# A minibinder on the helical face of a heme oxygenase

The surface covered by this 71-residue minibinder was a largely helical face of a Flavobacteriaceae heme oxygenase. It combined a groove lined with glycine, methionine and aromatic residues with a rim bearing lysines and arginines.

Target sequence: MEMLNSIREETKELHANIEKYNIANKIMDHSIKLEEYKLLLFQNYMAYKAAESEIKKFLPDYSTDKTDRLTQDLENLGITDLNFKLDFICENEAEAIGAAYVVEGSAMGGMLIGKEVKNCKSLSTLPSQFFFNGERSGMAGWNDYLKFMRSRNFSEQEISIATSKAKDTFLLFKEAFNLQLSDC

Starting binder: GDDDLEDVLAKISDLLSYLIEGDDDDDDDDDDEDEAQEELFDLIDRVLNSGDDDIKKQLYEIISKYFWFFL

Computed backbone of the complex, before any changes:
């Protein structure tokens, strides 16, 4: 059983359920307000920071580019208290592979969201965005992930471990979607 | 023709299947996959620029088979 197919099949219902609570829905229908956008960036930052820092412990060539881009956007919007993190732990390489599936697989959606930002009138005063910028280059991490997955054979235990952590990573994003800026 | 947005959606679906589900030998095909990916993004841009909300929803359903939006 291929690693990618197992993770995708075992997580698709969880993914679909979590998507309903994502503020990014308001970018896609152009209803988002500026303060909601700031909250969305903060929620994404908390999840990506927690996941990317753990992935890098076991995949040393891994780039924390989403955390870095979100940090820049938040700082440019005057949101600078970024010391908090959500609890998220990877114990081994297989768990990091499962977490990276979720993180890098969000790149297509992030690009599509970024393309719609320019259509949101409430966001017309934003500076250039580093995270939701609509650029195809955001897919580079996913392309690297696919090449990595195709270059290896994985045991059934590695696939099971990665699949379980991918579920944990979707739940990390669910937790992030409950955060409020006043709670910081 | 590429002016028919439903034909564009079908091509997007074919390209996603080729790029993600196809067996890949990873030898001399890198240029073909790069071209397919660029075509995929060009077609996505065409759908997004159409102003047709129903076709955009169909695009998102197709993409959601392989990716998530946190949407």
């Amino acid at each position: 059983m291929e690693m990618l197919n197992s993770i995708r099949e075992e997580t698709k219902e969880l993914h679909a359920n979590i998507e309903k609570y994502n503020i990014a829905n308001k970018i896609m229908d152009h209803s988002i307000k500026l303060e909601e956008y700031k909250l969305l960036l903060f929620q994404n930052y908390m999840a990506y920071k927690a996941a990317e820092s753990e992935i890098k412990k076991f995949l040393p060539d891994y780039s924390t580019d989403k955390t870095d881009r979100l940090t820049q956007d938040l700082e440019n919007l005057g949101i600078t208290d970024l010391n908090f993190k959500l609890d998220f732990i990877c114990e081994n390489e297989a768990e990091a592979i499962g977490a990276a599936y979720v993180v890098e697989g969000s790149a297509m959606g992030g690009m599509l969201i970024g393309k719609e930002v320019k259509n949101c009138k409430s966001l017309s005063t934003l500076p250039s965005q580093f995270f939701f910028n609509g650029e195809r280059s955001g897919m580079a991490g996913w392309n690297d992930y696919l090449k990595f997955m195709r270059s290896r054979n994985f045991s059934e235990q590695e696939i099971s471990i990665a699949t379980s952590k991918a579920k944990d990573t979707f739940l990390l994003f669910k937790e992030a979607f409950n955060l409020q800026l006043s709670d910081c | 023709g590429d002016d028919d947005l439903e034909d564009v959606l079908a091509k997007i679906s074919d390209l996603l299947s080729y790029l993600i589900e196809g067996d890949d030998d990873d030898d001399d095909d890198d240029d073909d996959e790069d071209e397919a990916q660029e075509e995929l993004f060009d077609l996505i841009d065409r759908v997004l620029n159409s102003g047709d909300d129903d076709i955009k929803k169909q695009l998102y359903e197709i993409i959601s088979k392989y990716f998530w939006f946190f949407l």

All structures and shifts in binding came from computation, not experiment. Each variant was compared with the parent, the best design up to that point. Swapped residues belong to the binder, and the partners they contact belong to the target.

## 1. p.Phe41Trp, p.Phe67Tyr and p.Phe69His

Phe41, in helix 2, lay against target Met108, Met111, Arg136 and Met139. In the C-terminal tail, Phe67 touched Gly105, Met108, Met139 and Trp142, and Phe69 touched Glu19, Gly109 and Leu112. The combination was computed to be unfavorable. Trp41 kept only Met111 and Arg136, while Tyr67 and His69 merely grazed the target, suggesting a shared loss of nonpolar packing.

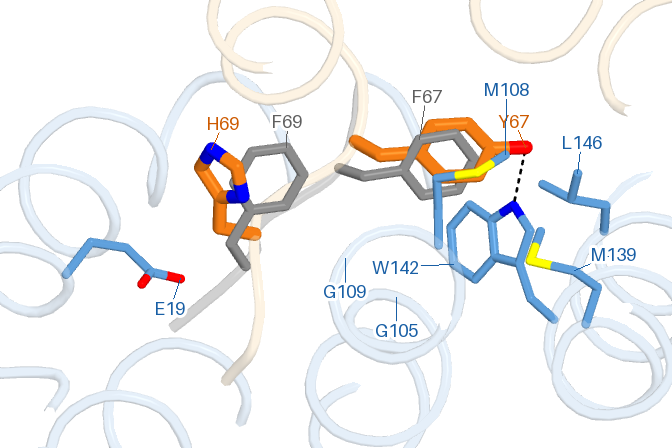
Swaps p.Phe67Tyr and p.Phe69His (old side chains gray, new orange) near target Glu19, Gly105, Met108 and Trp142 (blue). The close-ups each come from a single predicted structure, whose polar contacts are dashed; the text counts only contacts that most of the models share.

## 2. p.Asp30Glu

Asp30, in helix 2, had no lasting partner. Lengthening it was predicted to be harmless. Glu30 just reached target Lys147, apparently too loosely to matter.

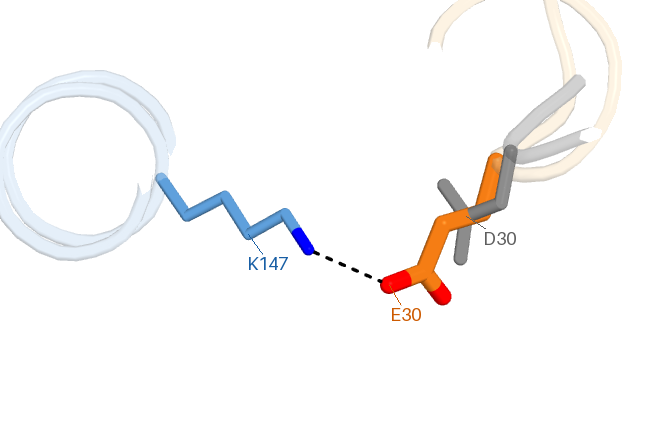
Swap p.Asp30Glu beside target Lys147.

## 3. p.Gln37His, p.Phe41Asp and p.Phe70Thr

Gln37, in helix 2, hydrogen-bonded to target Asn143, and Phe41 covered the methionine patch. In the tail, Phe70 rested on Asn22, Ser106, Phe173 and Phe177. This variant was inferior by the score. His37 kept the hydrogen bond and Asp41 paired with Lys115, but Thr70 made little contact and the binder's Asp42 and Asp45 lost their salt bridges to Arg136. One new ion pair probably could not repay these losses.

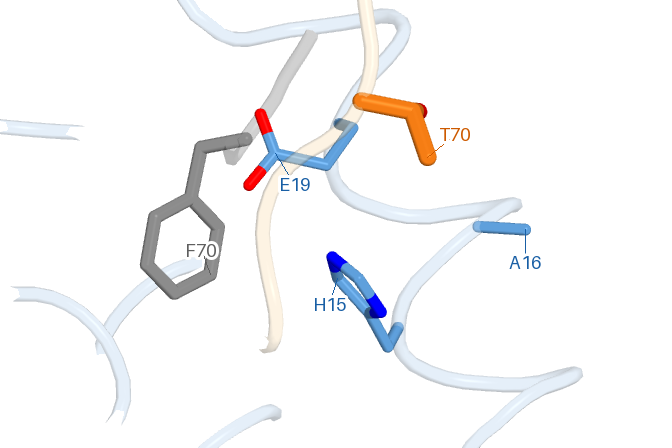
Swap p.Phe70Thr near target His15, Ala16 and Glu19, with the old binder overlaid on the new pose.

## 4. p.Leu48Met

Leu48, in helix 2, leaned on target Lys115. The swap was computed to be favorable, and this variant became the parent. Met48 touched Leu112 and Glu116 as well as Lys115. Its longer, unbranched chain probably followed the target helix more closely.

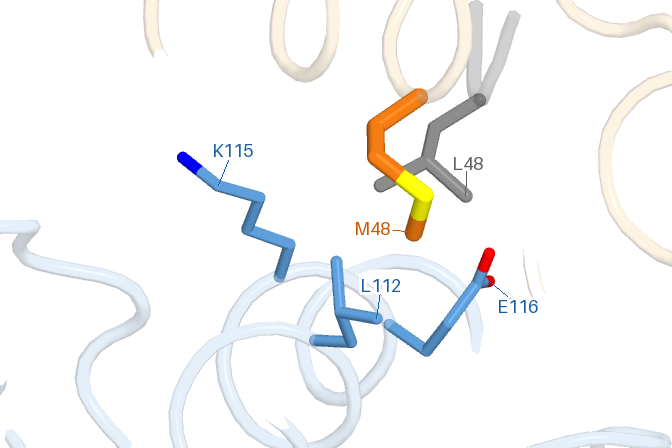
Swap p.Leu48Met with target Leu112, Lys115 and Glu116.

## 5. p.Phe41Thr

Here Phe41, with its contacts to Arg136 and the target's methionines, was changed alone. The prediction was that the swap was harmful. Thr41 retained only Arg136 and was presumably too short to reach Met139, although salt bridging appeared elsewhere.

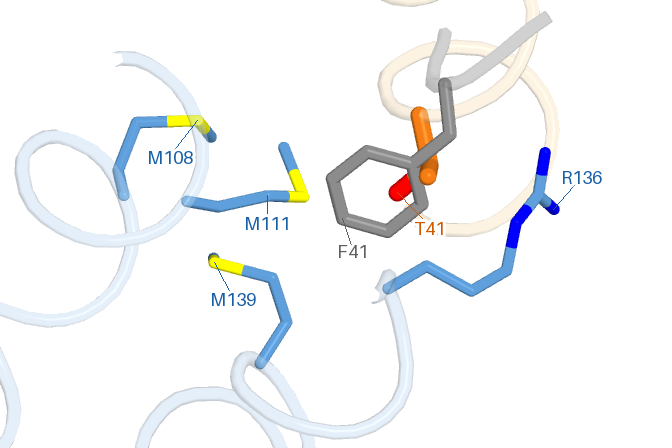
Swap p.Phe41Thr with target Met108, Met111, Arg136 and Met139.

## 6. p.Ile20Tyr

Ile20, in helix 1, brushed target Arg8 and Arg150. By the score, the variant was level with the parent. Tyr20 settled against Trp142 and Leu146, and the contacts do not explain why this brought no gain.

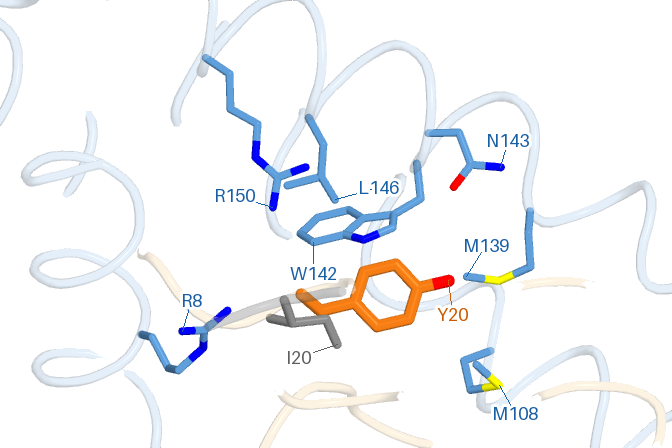
Swap p.Ile20Tyr near target Arg8, Trp142, Leu146 and Arg150.

## 7. p.Gln37Ser, p.Phe41Asp and p.Phe67Glu

Gln37 bonded to target Asn143, while Phe41 and Phe67 shared Met108 and Met139. The set was computed to be strongly unfavorable. Asp41 paired with Lys115, but Ser37 and Glu67 scarcely met the target, and the binder's Trp68 lost its hydrogen bond to the Val102 backbone. Two carboxylates likely suited this oily patch poorly, though no single swap could be blamed.

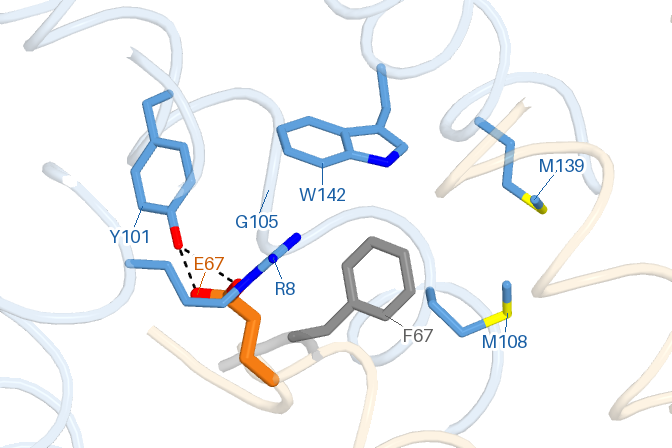
Swap p.Phe67Glu near target Gly105, Met108, Met139 and Trp142.

## 8. p.Phe67Val

Phe67 lay on target Gly105, Met108, Met139 and Trp142. Its replacement was predicted to be harmless, though it was not adopted. Val67 still touched Met108 and Trp142, and salt bridges formed elsewhere, to Arg8 and Lys147. A smaller nonpolar group seemed sufficient, perhaps helped by those pairs.

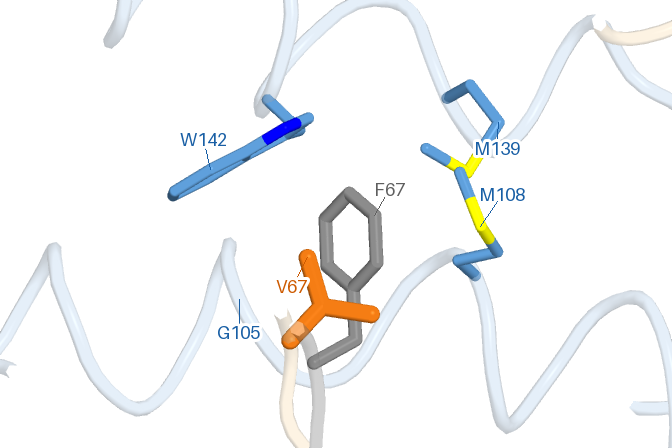
Swap p.Phe67Val with target Gly105, Met108, Met139 and Trp142.

## 9. p.Asn49Asp

Asn49, in helix 2, only skimmed target Lys118. The swap was computed to be neutral. Asp49 remained just as peripheral, forming no salt bridge despite its complementary charge.

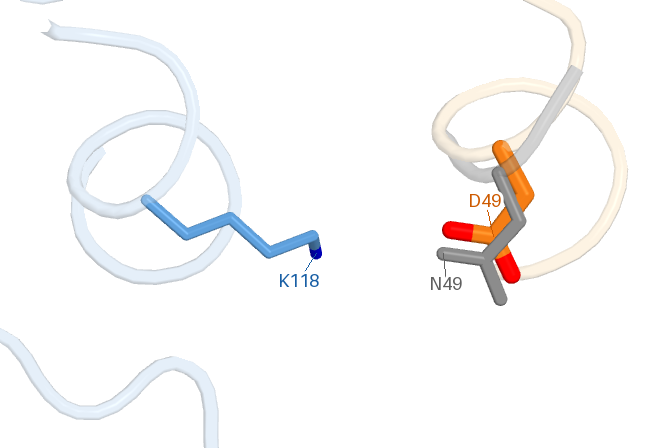
Swap p.Asn49Asp beside target Lys118.

## 10. p.Ile44Arg

Ile44, in helix 2, pressed against target Met108. The variant proved far inferior by the score. Arg44 touched Leu112 instead and brought its positive charge close to Lys115 and Arg136. Repulsion, added to the loss of a compact nonpolar contact, was the likely cause.

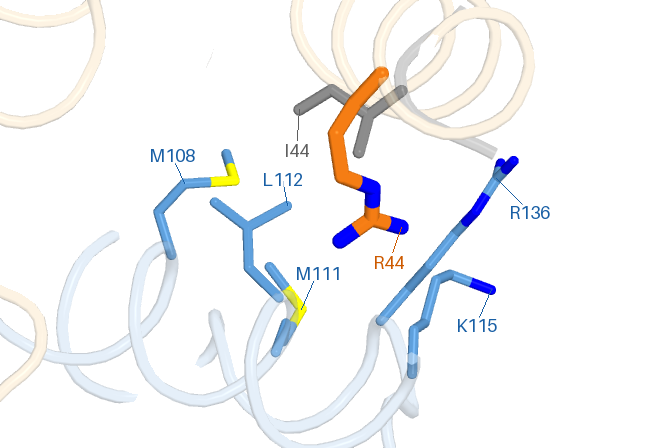
Swap p.Ile44Arg among target Met108, Leu112, Lys115 and Arg136.

## 11. p.Phe41Tyr

The Phe41 ring spanned target Met108, Met111, Arg136 and Met139. Adding a hydroxyl was predicted to be helpful, and Tyr41 joined Met48 in the parent. It gave up Met108 and Met111, but kept Arg136 and Met139 and hydrogen-bonded to Asn143. That bond plausibly explained the gain. Unlike Trp, Asp or Thr, tyrosine also preserved the Met139 contact.

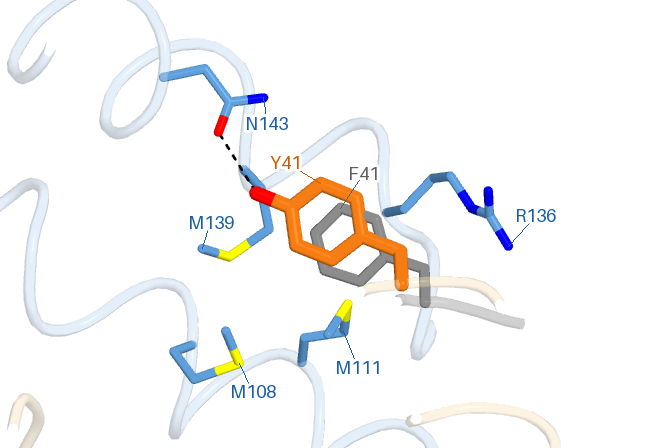
Swap p.Phe41Tyr with target Arg136, Met139 and Asn143.

## 12. p.Tyr66His

Tyr66, at the end of helix 3, lay against target Arg8. The swap was computed to be unfavorable. His66 found no stable partner, and the binder's Phe69 lost a backbone hydrogen bond to Asn22. The larger ring may have helped hold the tail in place.

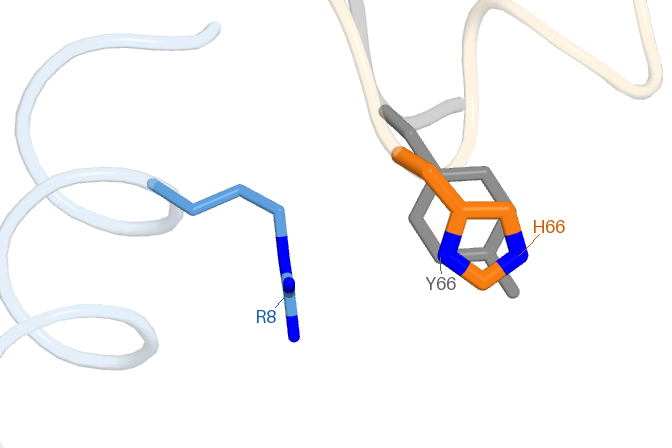
Swap p.Tyr66His beside target Arg8.

## 13. p.Asp30Glu, p.Glu33Ile and p.Leu71Phe

Asp30 had no partner, Glu33 in helix 2 paired with target Arg150, and the terminal Leu71 touched Asn22, Tyr48 and Ser106. The variant was superior by the score, and all three swaps were carried forward. Glu30 touched Lys147, Ile33 touched Lys147 and Arg150, and the binder's Asp28 now paired with Arg150. Phe71 added Asn44, Gly109, Gly110, Ile113, Phe131 and Phe132. Filling that pocket was a plausible cause, but only p.Asp30Glu had been tried alone, with little effect.

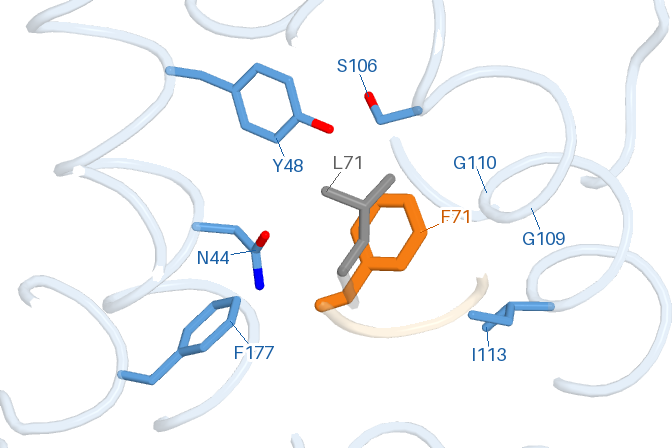
Swap p.Leu71Phe among target Asn44, Tyr48, Ser106, Gly110 and Ile113.

## 14. p.Leu40Lys

Leu40, in helix 2, was at the fringe of target Met108. Lysine here was predicted to be harmless but was not kept. It rested on Met108, presumably through its hydrocarbon stem, while the binder's Ile33 lost contact with Lys147.

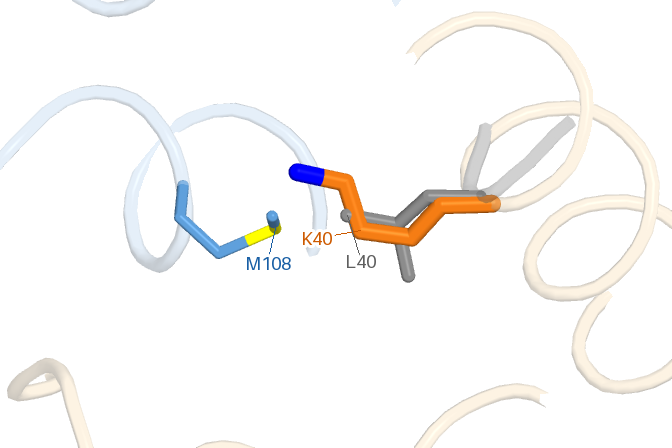
Swap p.Leu40Lys beside target Met108.

## 15. p.Gly22Glu

Gly22, in the loop after helix 1, glanced off target Met1 and Arg150. The score barely moved. Glu22 stayed marginal, and a new salt bridge from the binder's Asp24 to Arg150 apparently added little.

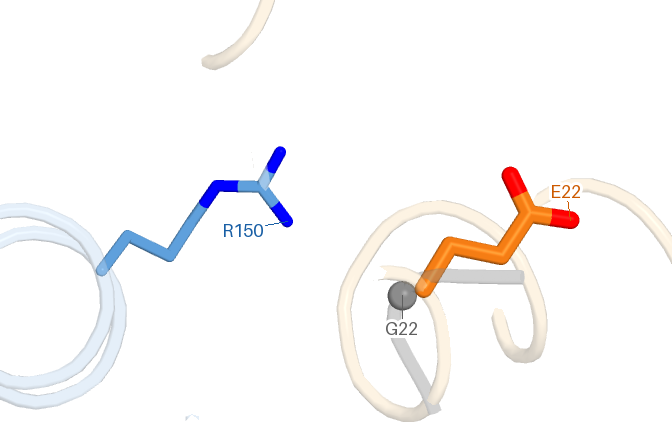
Swap p.Gly22Glu near target Arg150.

## 16. p.Ile44Ala, p.Phe67Gly and p.Trp68Leu

Ile44 and Phe67 both contacted target Met108, while Trp68 sat among His15, Tyr101, Val102, Gly105, Ser106 and Phe170. Shrinking all three was predicted to be harmful. Ala44 and Gly67 made only faint contacts, and Leu68 moved to the former Phe67 site on Gly105, Met108 and Trp142. The groove was probably left underfilled.

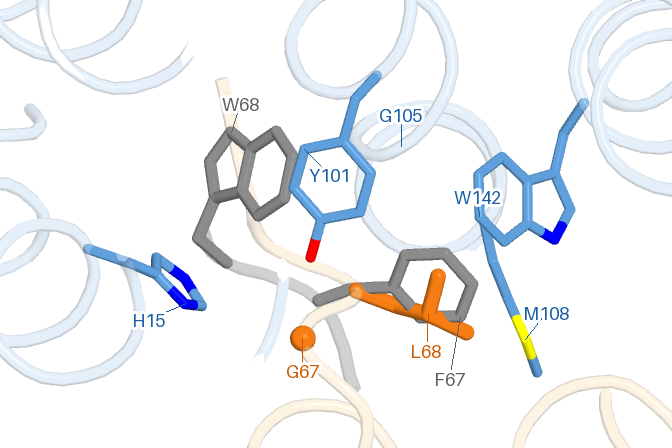
Swaps p.Trp68Leu and p.Phe67Gly near target His15, Gly105, Met108 and Trp142, with the old binder overlaid on the new pose.

## 17. p.Tyr66Glu, p.Phe69Leu and p.Phe70Val

Tyr66 touched target Arg8, and Phe69 now covered Met28, Gly109, Leu112 and Ile113. Phe70 lay among His15, Ile18, Glu19, Asn22, Phe170 and Phe177. Together the swaps were computed to be unfavorable. Glu66 made a backbone hydrogen bond with Arg8, Leu69 shifted toward Val102 and Phe170, and Val70 touched Glu19 and Gly109. The rearranged tail, short of three rings, likely fitted less fully.

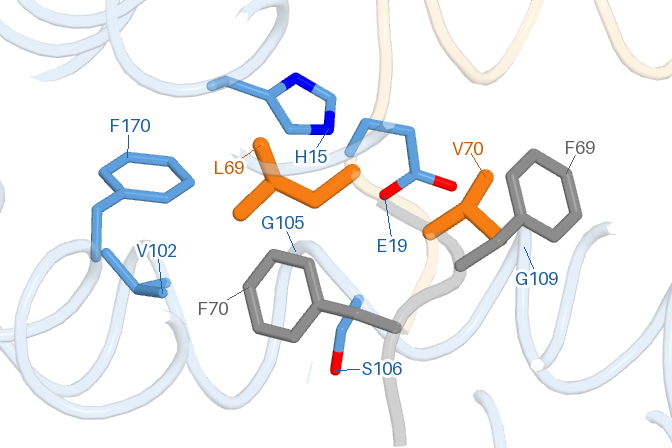
Swaps p.Phe69Leu and p.Phe70Val near target His15, Glu19, Val102 and Phe170, with the old binder overlaid on the new pose.

## 18. p.Phe69Trp

Phe69 rested on target Met28, Gly109, Leu112 and Ile113. The larger ring was computed to be neutral, so the parent stood. Trp69 moved to Glu19, Val102, Ser106, Phe170, Phe173 and Phe177, while the binder's Phe70 left Ile18 and Asn22 for Gly109. The rings seemed to trade sites with little net change.

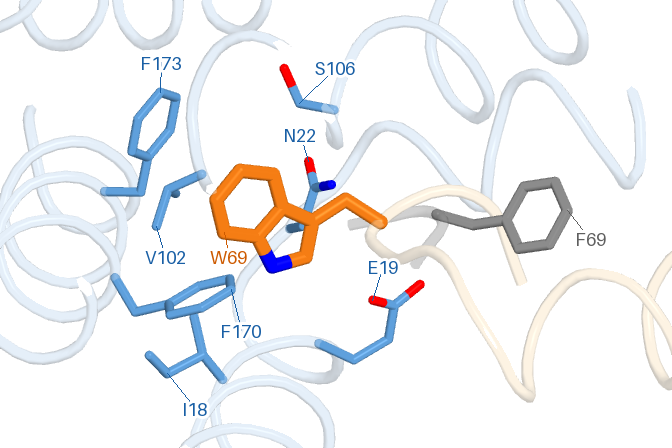
Swap p.Phe69Trp among target Glu19, Val102, Ser106, Phe170 and Phe173.

## What the predictions favor

The best design was variant 13, carrying p.Asp30Glu, p.Glu33Ile, p.Phe41Tyr, p.Leu48Met and p.Leu71Phe. It was far superior to the start by the score, and its interface was modelled with confidence.

Final binder: GDDDLEDVLAKISDLLSYLIEGDDDDDDDEDDIDEAQEELYDLIDRVMNSGDDDIKKQLYEIISKYFWFFF

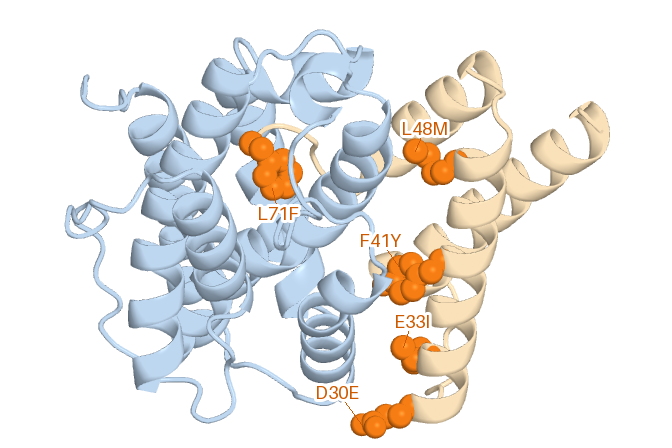
The final complex, with the target pale blue, the binder pale orange and side chains that differ from the start as orange spheres.

The predictions favored a bulky aromatic tail at binder positions 68 to 71, filling the groove around target Gly105 and Gly109, although the evidence came mostly from combined swaps. Position 67 accepted either Phe or Val, and position 66 preferred Tyr to His against Arg8.

Along helix 2, the preferred residues were Tyr41, reaching both Met139 and Asn143, a nonpolar Ile44 on Met108, and a flexible Met48 across Leu112, Lys115 and Glu116. Acidic binder residues at 28, 34, 38, 42 and 45 complemented the basic rim, but extra acids at the margins brought no predicted gain. The changes to avoid were a positive charge at 44, a short polar residue at 41, and replacing several tail rings at once with small or polar side chains.